The target is a helix-turn-helix domain from Pasteurellaceae, possibly one domain of a larger protein. The binding site centers on its N-terminal helix and the loop residues around it, and the binder is a nanobody (VHH). Structures and outcomes alike are computed rather than measured, so every statement here about binding is a prediction.

Target sequence: MRISDRLKQILGVKGMSIKEFSELTGISYRSAMNYLNERRYPNVEGLVKIHKALGIGITWLLTGKGVMFQSTM

Starting nanobody: EVQLVESGGGLVQPGGSLRLSCAASGSISSFLFMAWYRQAPGKGRELVAGIFRNGFAIYADSVKGRFTISRDNAKNTLYLQMNSLRPEDTAVYYCAFSNSPSNIETSADYWGQGTLVTVSS

Folding the sequences together gives this model.
Amino acid sequence: MRISDRLKQILGVKGMSIKEFSELTGISYRSAMNYLNERRYPNVEGLVKIHKALGIGITWLLTGKGVMFQSTM
Amino acid sequence: EVQLVESGGGLVQPGGSLRLSCAASGSISSFLFMAWYRQAPGKGRELVAGIFRNGFAIYADSVKGRFTISRDNAKNTLYLQMNSLRPEDTAVYYCAFSNSPSNIETSADYWGQGTLVTVSS
């Protein structure tokens, strides 16, 4: 699976729209669309936003290995 | 529990099309992920296409642009439209439903018995 597929998995599991994802993470709607449509990979700033907002394991998002959800306290 | 019954497999020439159906014995709208997997002779089972409860779909790279997953919640049926079929698409195709948020590439909670698709001249 690609990073974009794992992002779709996150949104699917959480029941989120792209708009809700953009609002919660602070990633612009256009960037979120580009990530989900495989036009661009998330940069470091985008990965941090996803991790902080949703508790997503960065290693899992990038590789598929490790845990999908991590505690972010 | 849910029971899954696949249909629509068969023999088709390269470049042909088939539409697989998966009839569920209960509501499909309650599952997180509904998908088609396939297993070719001598190979492991792989995820082909899946659809999440919110409507997002994912596809294996080898089928992107050729296969389309869809569902009809009113009929409790999952579909796979397979176009531009190639000999390497020959496999047993399994319908599977999952409520697990992870491991969707390799596992699911409920499995059908499979339907054979053969792509050959």

Numbering runs sequentially along each chain and follows no antibody scheme. In the starting model, the binder's CDR2 lies along the target helix. Binder F52 rests on target Q9 and G12, F56 on target K8, L11 and I18, and I58 on target D5 and K8, while binder N54 hydrogen-bonds to the backbone of target L11 and M16. CDR3 reaches target M1, Q9 and V13, and the binder's framework residues D61 and K64 sit near target R2. All substitutions are in the binder, and each variant is compared with its parent, the best design up to that point.

The variant carrying I58->M and P101->M comes out far behind in the prediction. In the parent, I58 of CDR2 lies against target D5 and K8, while P101 of CDR3 covers target V13 and makes a backbone hydrogen bond to target Q9. The variant cannot be placed on the target reliably. Exchanging two conformationally restricted residues for flexible methionines may loosen both loops, but their contributions cannot be separated.

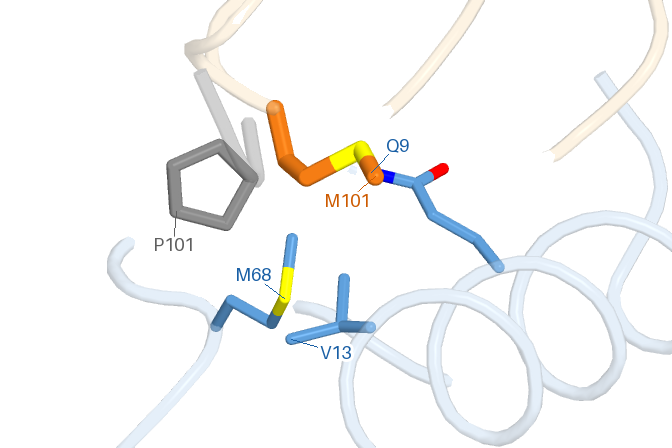
P101->M near target Q9, V13 and M68, with the old side chain in gray, the new one in orange and target residues in blue. The close-ups each come from a single predicted structure, whose polar contacts are dashed; the description keeps to bonds found in a majority of the models.

F56->I, in CDR2, outperforms the parent in silico by a wide margin. Isoleucine keeps the contacts with target K8 and L11 and gives up the one with I18. Elsewhere, binder L32 gains contact with target V13, binder I104 leaves target M1, and binder D61 moves near the like-charged target D5. A compact aliphatic group plausibly fits the leucine and the lysine's hydrocarbon stem better than a ring does, letting the binder settle differently. This variant becomes the parent.

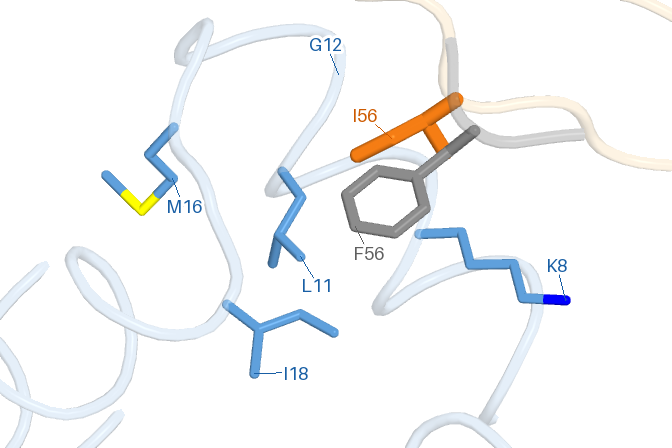
F56->I with target K8, L11, G12, M16 and I18.

I104->L, in CDR3, leaves the prediction essentially unchanged. Isoleucine lies against target Q9, whereas leucine finds no consistent partner. Binder P101 also loses its backbone hydrogen bond to Q9, but binder I58 gains contact with that residue, which may compensate. The parent is retained.

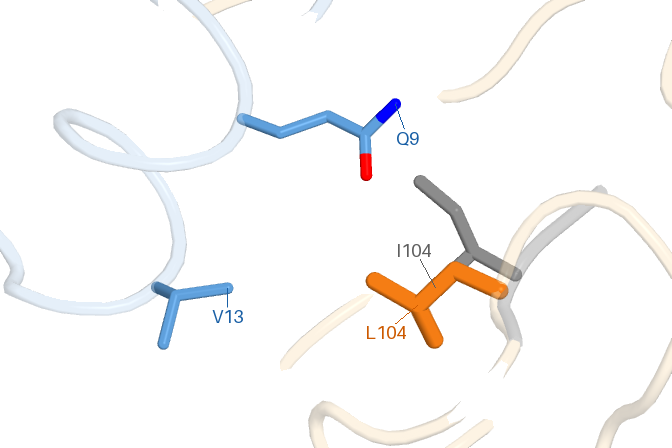
I104->L beside target Q9 and V13.

With A57->T, the variant is level with the parent in silico. Both alanine and threonine only graze target K8, and the neighboring binder I58 loses a contact with target M1. This CDR2 side chain appears to contribute little directly, and the substitution is not adopted here.

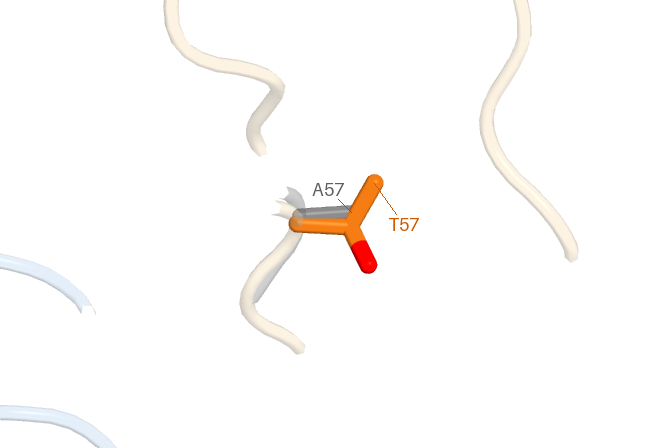
A57->T, with no target residue close enough to be drawn.

The predicted effect of E105->V is neutral. The CDR3 glutamate rests against target M1, which the shorter valine scarcely reaches. In this parent, neither that contact nor the negative charge seems to count for much. E105 stays.

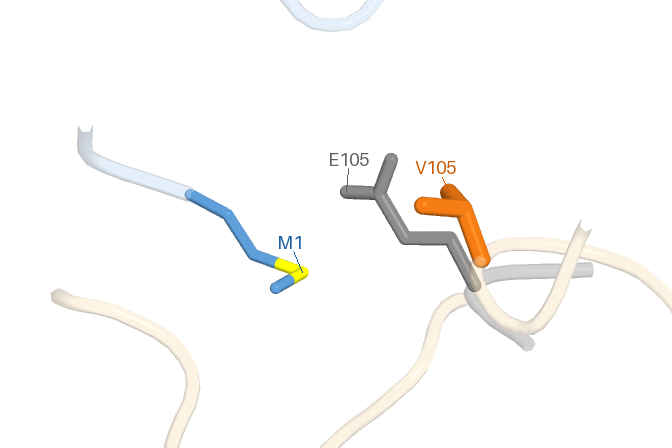
E105->V next to target M1.

Combining L32->Y with the reversion I56->F has a strongly negative predicted effect. The parent's L32, in CDR1, contacts target V13, and its I56 contacts target K8 and L11, but the variant has no dependable binding mode. The reversion undoes an earlier gain. Because the starting design did form an interface with F56, the bulky tyrosine may add a problem of its own, although it is not tested alone. Neither substitution is kept.

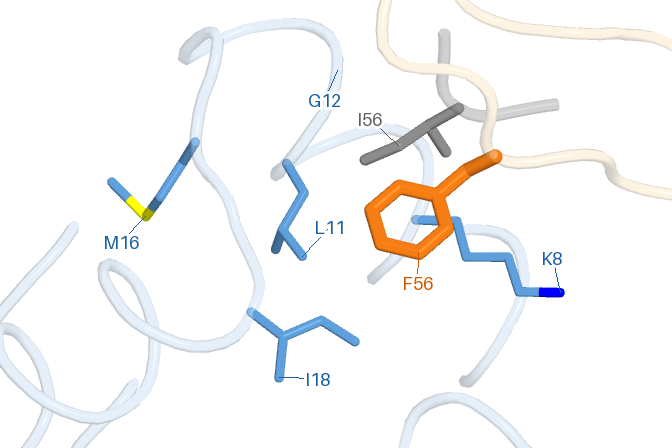
I56->F with target K8, L11, G12, M16 and I18.

F52->S underperforms severely in silico. The CDR2 phenylalanine covers target Q9 and G12, and without it the modelled complex becomes uncertain. Glycine leaves an open patch on the side of a helix that a flat ring can cover closely, and a small polar serine presumably leaves it bare. As a single substitution, this is direct evidence that the predicted interface depends on F52.

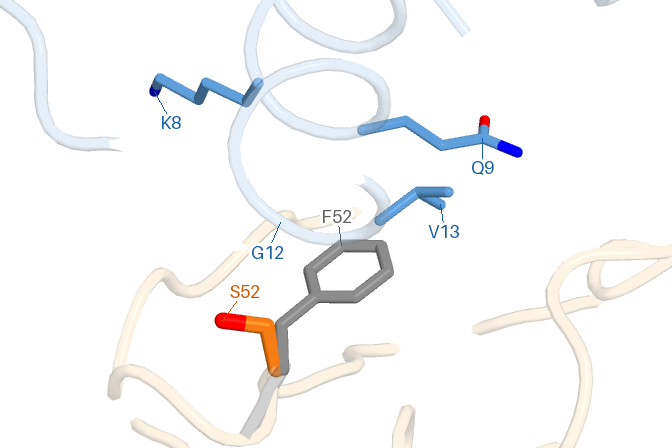
F52->S, with the variant laid onto the parent's pose, beside target K8, Q9, G12 and V13.

Y59->V comes out neither ahead nor behind in the prediction. The tyrosine, at the end of CDR2, only brushes target D5, and valine makes no persistent contact. The salt bridge between binder K64 and target D5 is also lost, at no evident cost, suggesting that this edge of the interface is forgiving. The parent is unchanged.

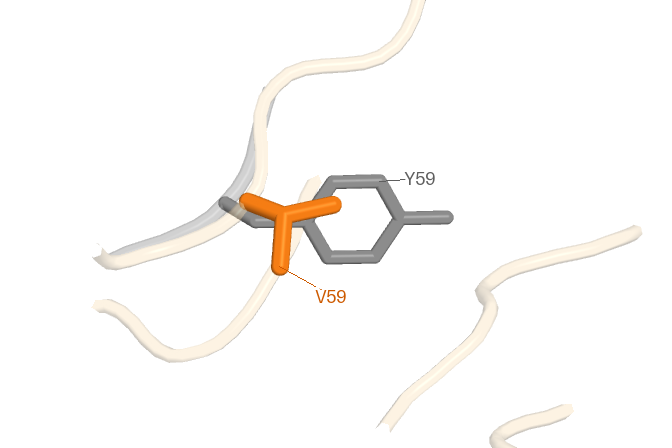
Y59->V, with no target residue near enough to be shown.

For I104->W, the predicted effect is strongly negative. Tryptophan keeps the contact with target Q9 and extends to V13 and M68, and binder I58 also gains Q9. However, binder P101 loses both its hydrogen bond to Q9 and its contact with V13, and binder E105 leaves target M1. The large indole may reach its new partners only by displacing the rest of CDR3. I104 is retained.

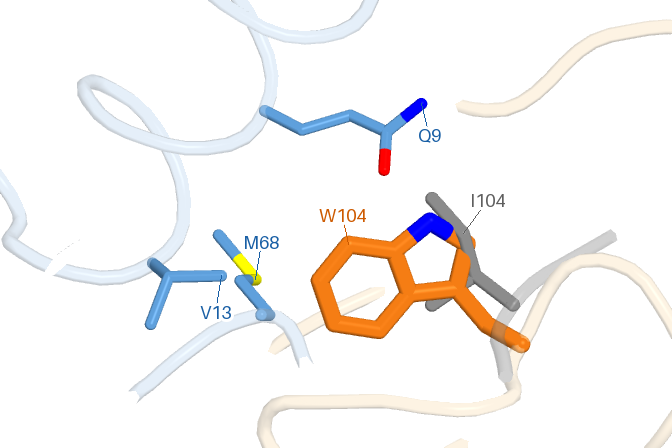
I104->W among target Q9, V13 and M68.

Together, A57->T and I104->L come out ahead in the prediction, although each was neutral alone in the same parent. T57 still only skims target K8, and L104 trades firm contact with target Q9 for glancing contacts with Q9, V13 and M68. Elsewhere, binder L47 meets target M1, binder I58 meets target Q9, and binder E105 forms a salt bridge with target R6, while P101 loses its backbone hydrogen bond to Q9. The gain seems to come from a small rearrangement of the interface that needs both substitutions. The double variant is the new parent.

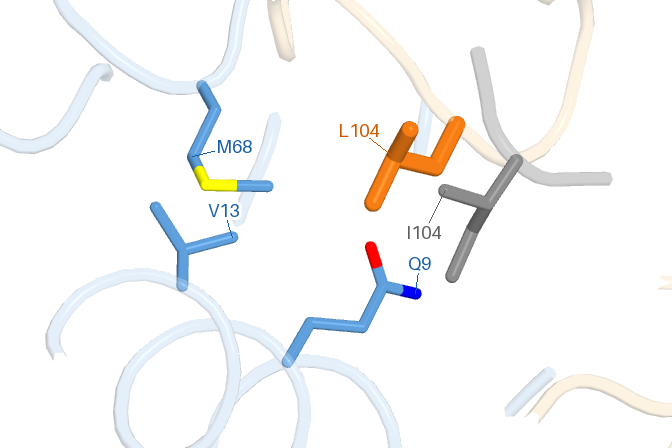
I104->L with target Q9, V13 and M68.

The variant with L32->P and I56->P falls far behind in the prediction. The parent's hydrophobic contacts, from L32 to target V13 and from I56 to target K8 and L11, give way to a complex with no well-defined arrangement. Proline has little reach, restricts the backbone and lacks an amide hydrogen, so it could distort either CDR1 or CDR2. Both substitutions are discarded.

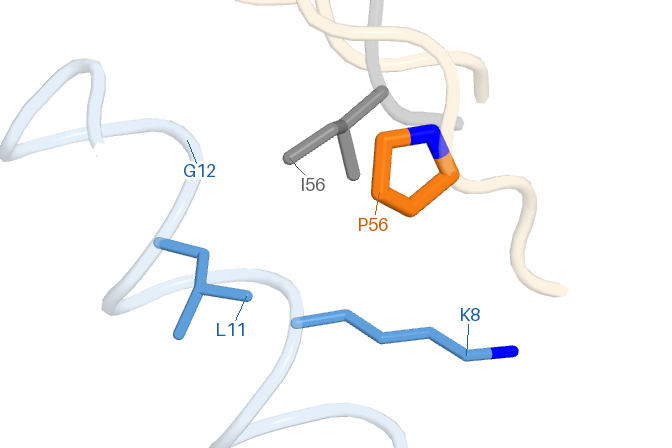
I56->P near target K8, L11 and G12.

Pairing I58->R with Y59->H likewise underperforms heavily in silico. In the parent, I58 sits among target M1, K8 and Q9, and Y59 is at the fringe of M1 and D5. No trustworthy pose emerges for the variant. Arginine would bring a long, positively charged side chain into a snug site beside target K8. Since position 59 tolerated valine earlier, arginine is the likelier cause, though histidine is not excluded. The parent stands.

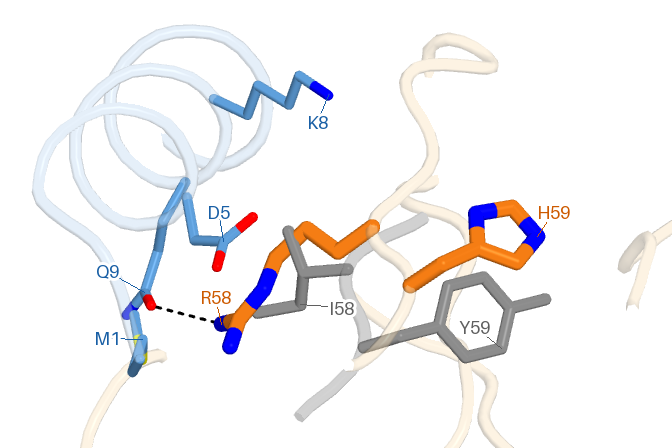
I58->R and Y59->H with target M1, D5, K8 and Q9.

N54->H combined with L104->N has a large negative predicted effect. N54 of CDR2 hydrogen-bonds to the backbone of target L11, and L104 lies loosely over target Q9, V13 and M68. The variant's position on the target is unresolved. Histidine may not reproduce the geometry of the hydrogen bond, and asparagine puts a polar amide beside a largely hydrophobic patch. Either could be responsible, and neither is carried forward.

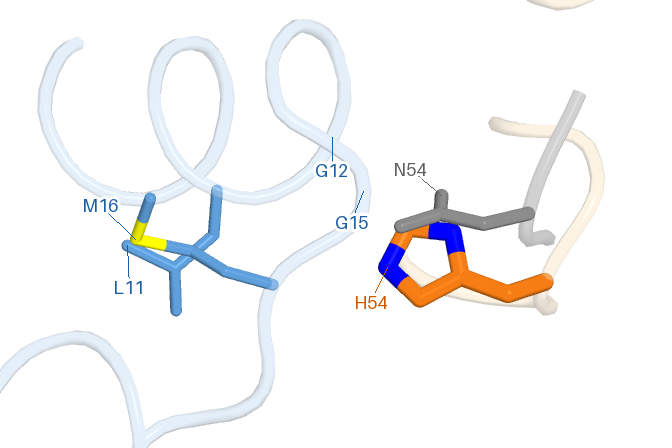
N54->H beside target L11, G12, G15 and M16.

With F33->L and M34->L, the variant comes out behind in the prediction. Neither CDR1 position makes lasting contact with the target, before or after substitution, yet the salt bridge from binder E105 to target R6 disappears. Direct contacts do not explain this, and the two residues may instead support the binding loops. F33 and M34 are kept.

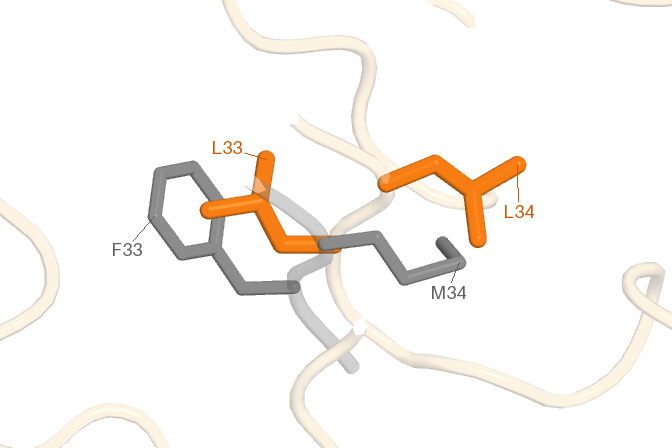
F33->L and M34->L, with no target residue within drawing range.

The variant bearing L32->V and L104->F outperforms the parent in silico. V32 preserves the contact with target V13, and F104 settles against target V13 and M68, which leucine only grazed. Binder S102 gains contact with target V67, while binder P101 leaves V13. Phenylalanine may be large enough to fill this hydrophobic patch without the disruption seen with tryptophan in an earlier parent, but its share cannot be separated from that of valine. Both substitutions pass into the new parent.

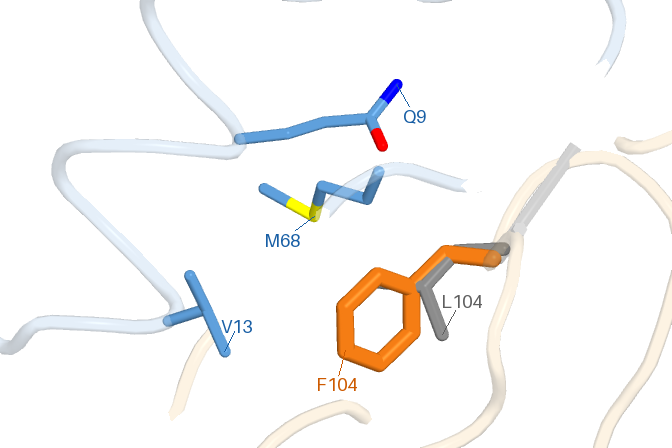
L104->F with target Q9, V13 and M68.

V32->I with T57->D makes no appreciable difference to the prediction. Isoleucine contacts target V13 as valine does, and aspartate, like threonine, stays at the margin of target K8. The added negative charge brings no evident benefit despite the nearby lysine. The parent keeps V32 and T57.

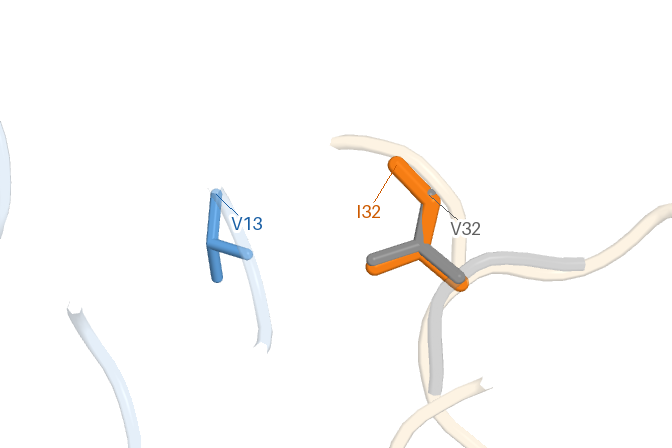
V32->I against target V13.

When I56->M is joined by I58->N, the predicted effect is markedly negative. M56 retains the contacts with target K8 and L11. N58 still touches target M1 and D5 and forms hydrogen bonds to the D5 backbone and to Q9, but it loses isoleucine's packing against K8 and Q9. Binder E105 also loses its hydrogen bond to Q9. The new polar bonds may not repay the lost hydrophobic fit, though the flexible methionine could contribute as well. Both isoleucines remain.

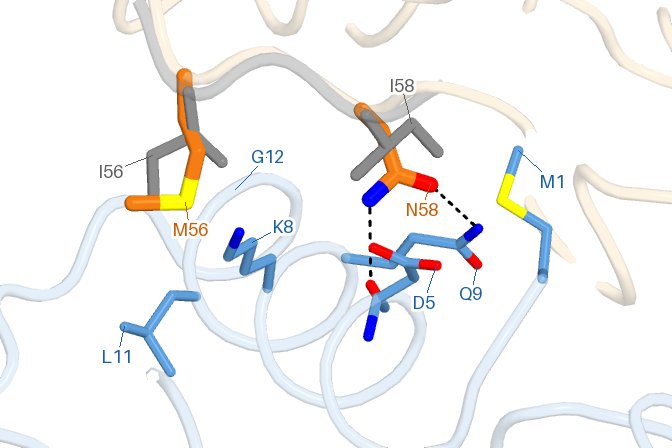
I58->N and I56->M with target M1, D5, K8, Q9, L11 and G12.

I58->L comes out far behind in the prediction. Leucine keeps the contacts with target D5, K8 and Q9 but misses M1. Binder F104 gains target Q9, whereas binder F52 loses target V13, and binder S102 loses both its contact with target V67 and its backbone-to-backbone hydrogen bond with M68. Leucine and isoleucine differ only in branching, so shape appears decisive here, with a local misfit shifting contacts as far away as CDR3. I58 is retained.

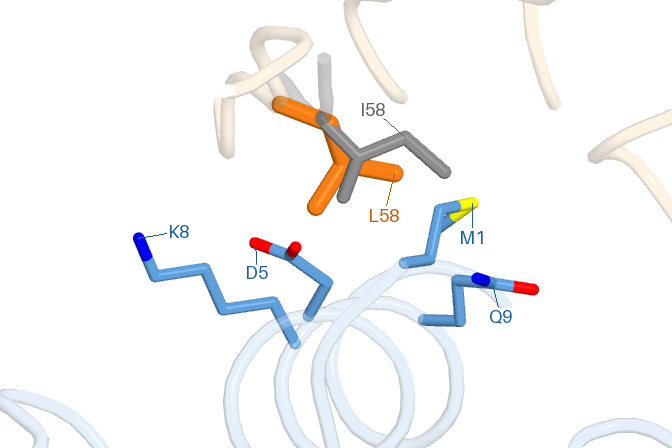
I58->L among target M1, D5, K8 and Q9.

The best design overall carries L32->V, F56->I, A57->T and I104->F relative to the start. It comes out far ahead of the starting nanobody in the prediction, and its interface is modelled with confidence.

Final nanobody: EVQLVESGGGLVQPGGSLRLSCAASGSISSFVFMAWYRQAPGKGRELVAGIFRNGITIYADSVKGRFTISRDNAKNTLYLQMNSLRPEDTAVYYCAFSNSPSNFETSADYWGQGTLVTVSS

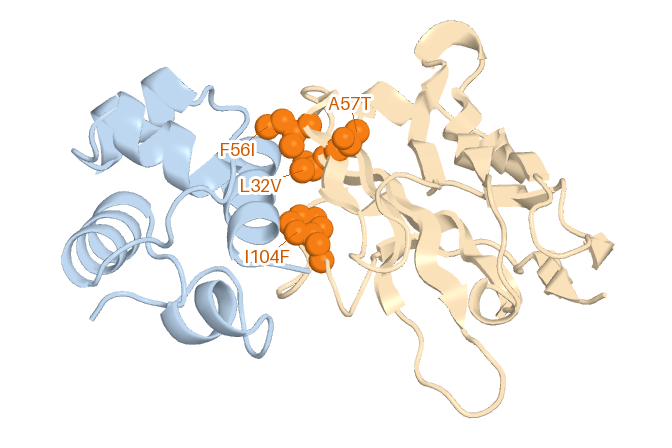
The whole final complex, with the target in pale blue, the binder in pale orange and the side chains that differ from the start as orange spheres.

Against this target, the predictions favor a closely fitted, mostly hydrophobic CDR2 along the N-terminal helix. Binder position 52 calls for an aromatic ring over target Q9, G12 and V13. Position 56 does best with a compact isoleucine against target K8 and L11. Position 58 prefers isoleucine among target M1, D5, K8 and Q9, and every variant that replaces it falls far behind. Binder N54, which bonds to the backbone of target L11, is best retained, although it is never changed alone.

Beside the helix, the predictions favor a modest aliphatic residue at binder position 32 against target V13, together with phenylalanine at 104 against V13 and M68. In the final model, binder S102 and N103 hydrogen-bond to the backbone of the target loop from G64 to M68, and binder E105 pairs with target R6. Binder positions 57, 59 and 105 tolerate the single substitutions tried in an earlier parent.

The predictions argue against a small polar residue at 52, phenylalanine at 56, even leucine at 58, and tryptophan at 104. On the weaker evidence of paired substitutions, they also disfavor proline at 32 or 56, tyrosine at 32, polar or charged residues at 58, and changes to the binder's F33 and M34. Throughout, fit appears to matter more than added bulk or extra hydrogen bonds.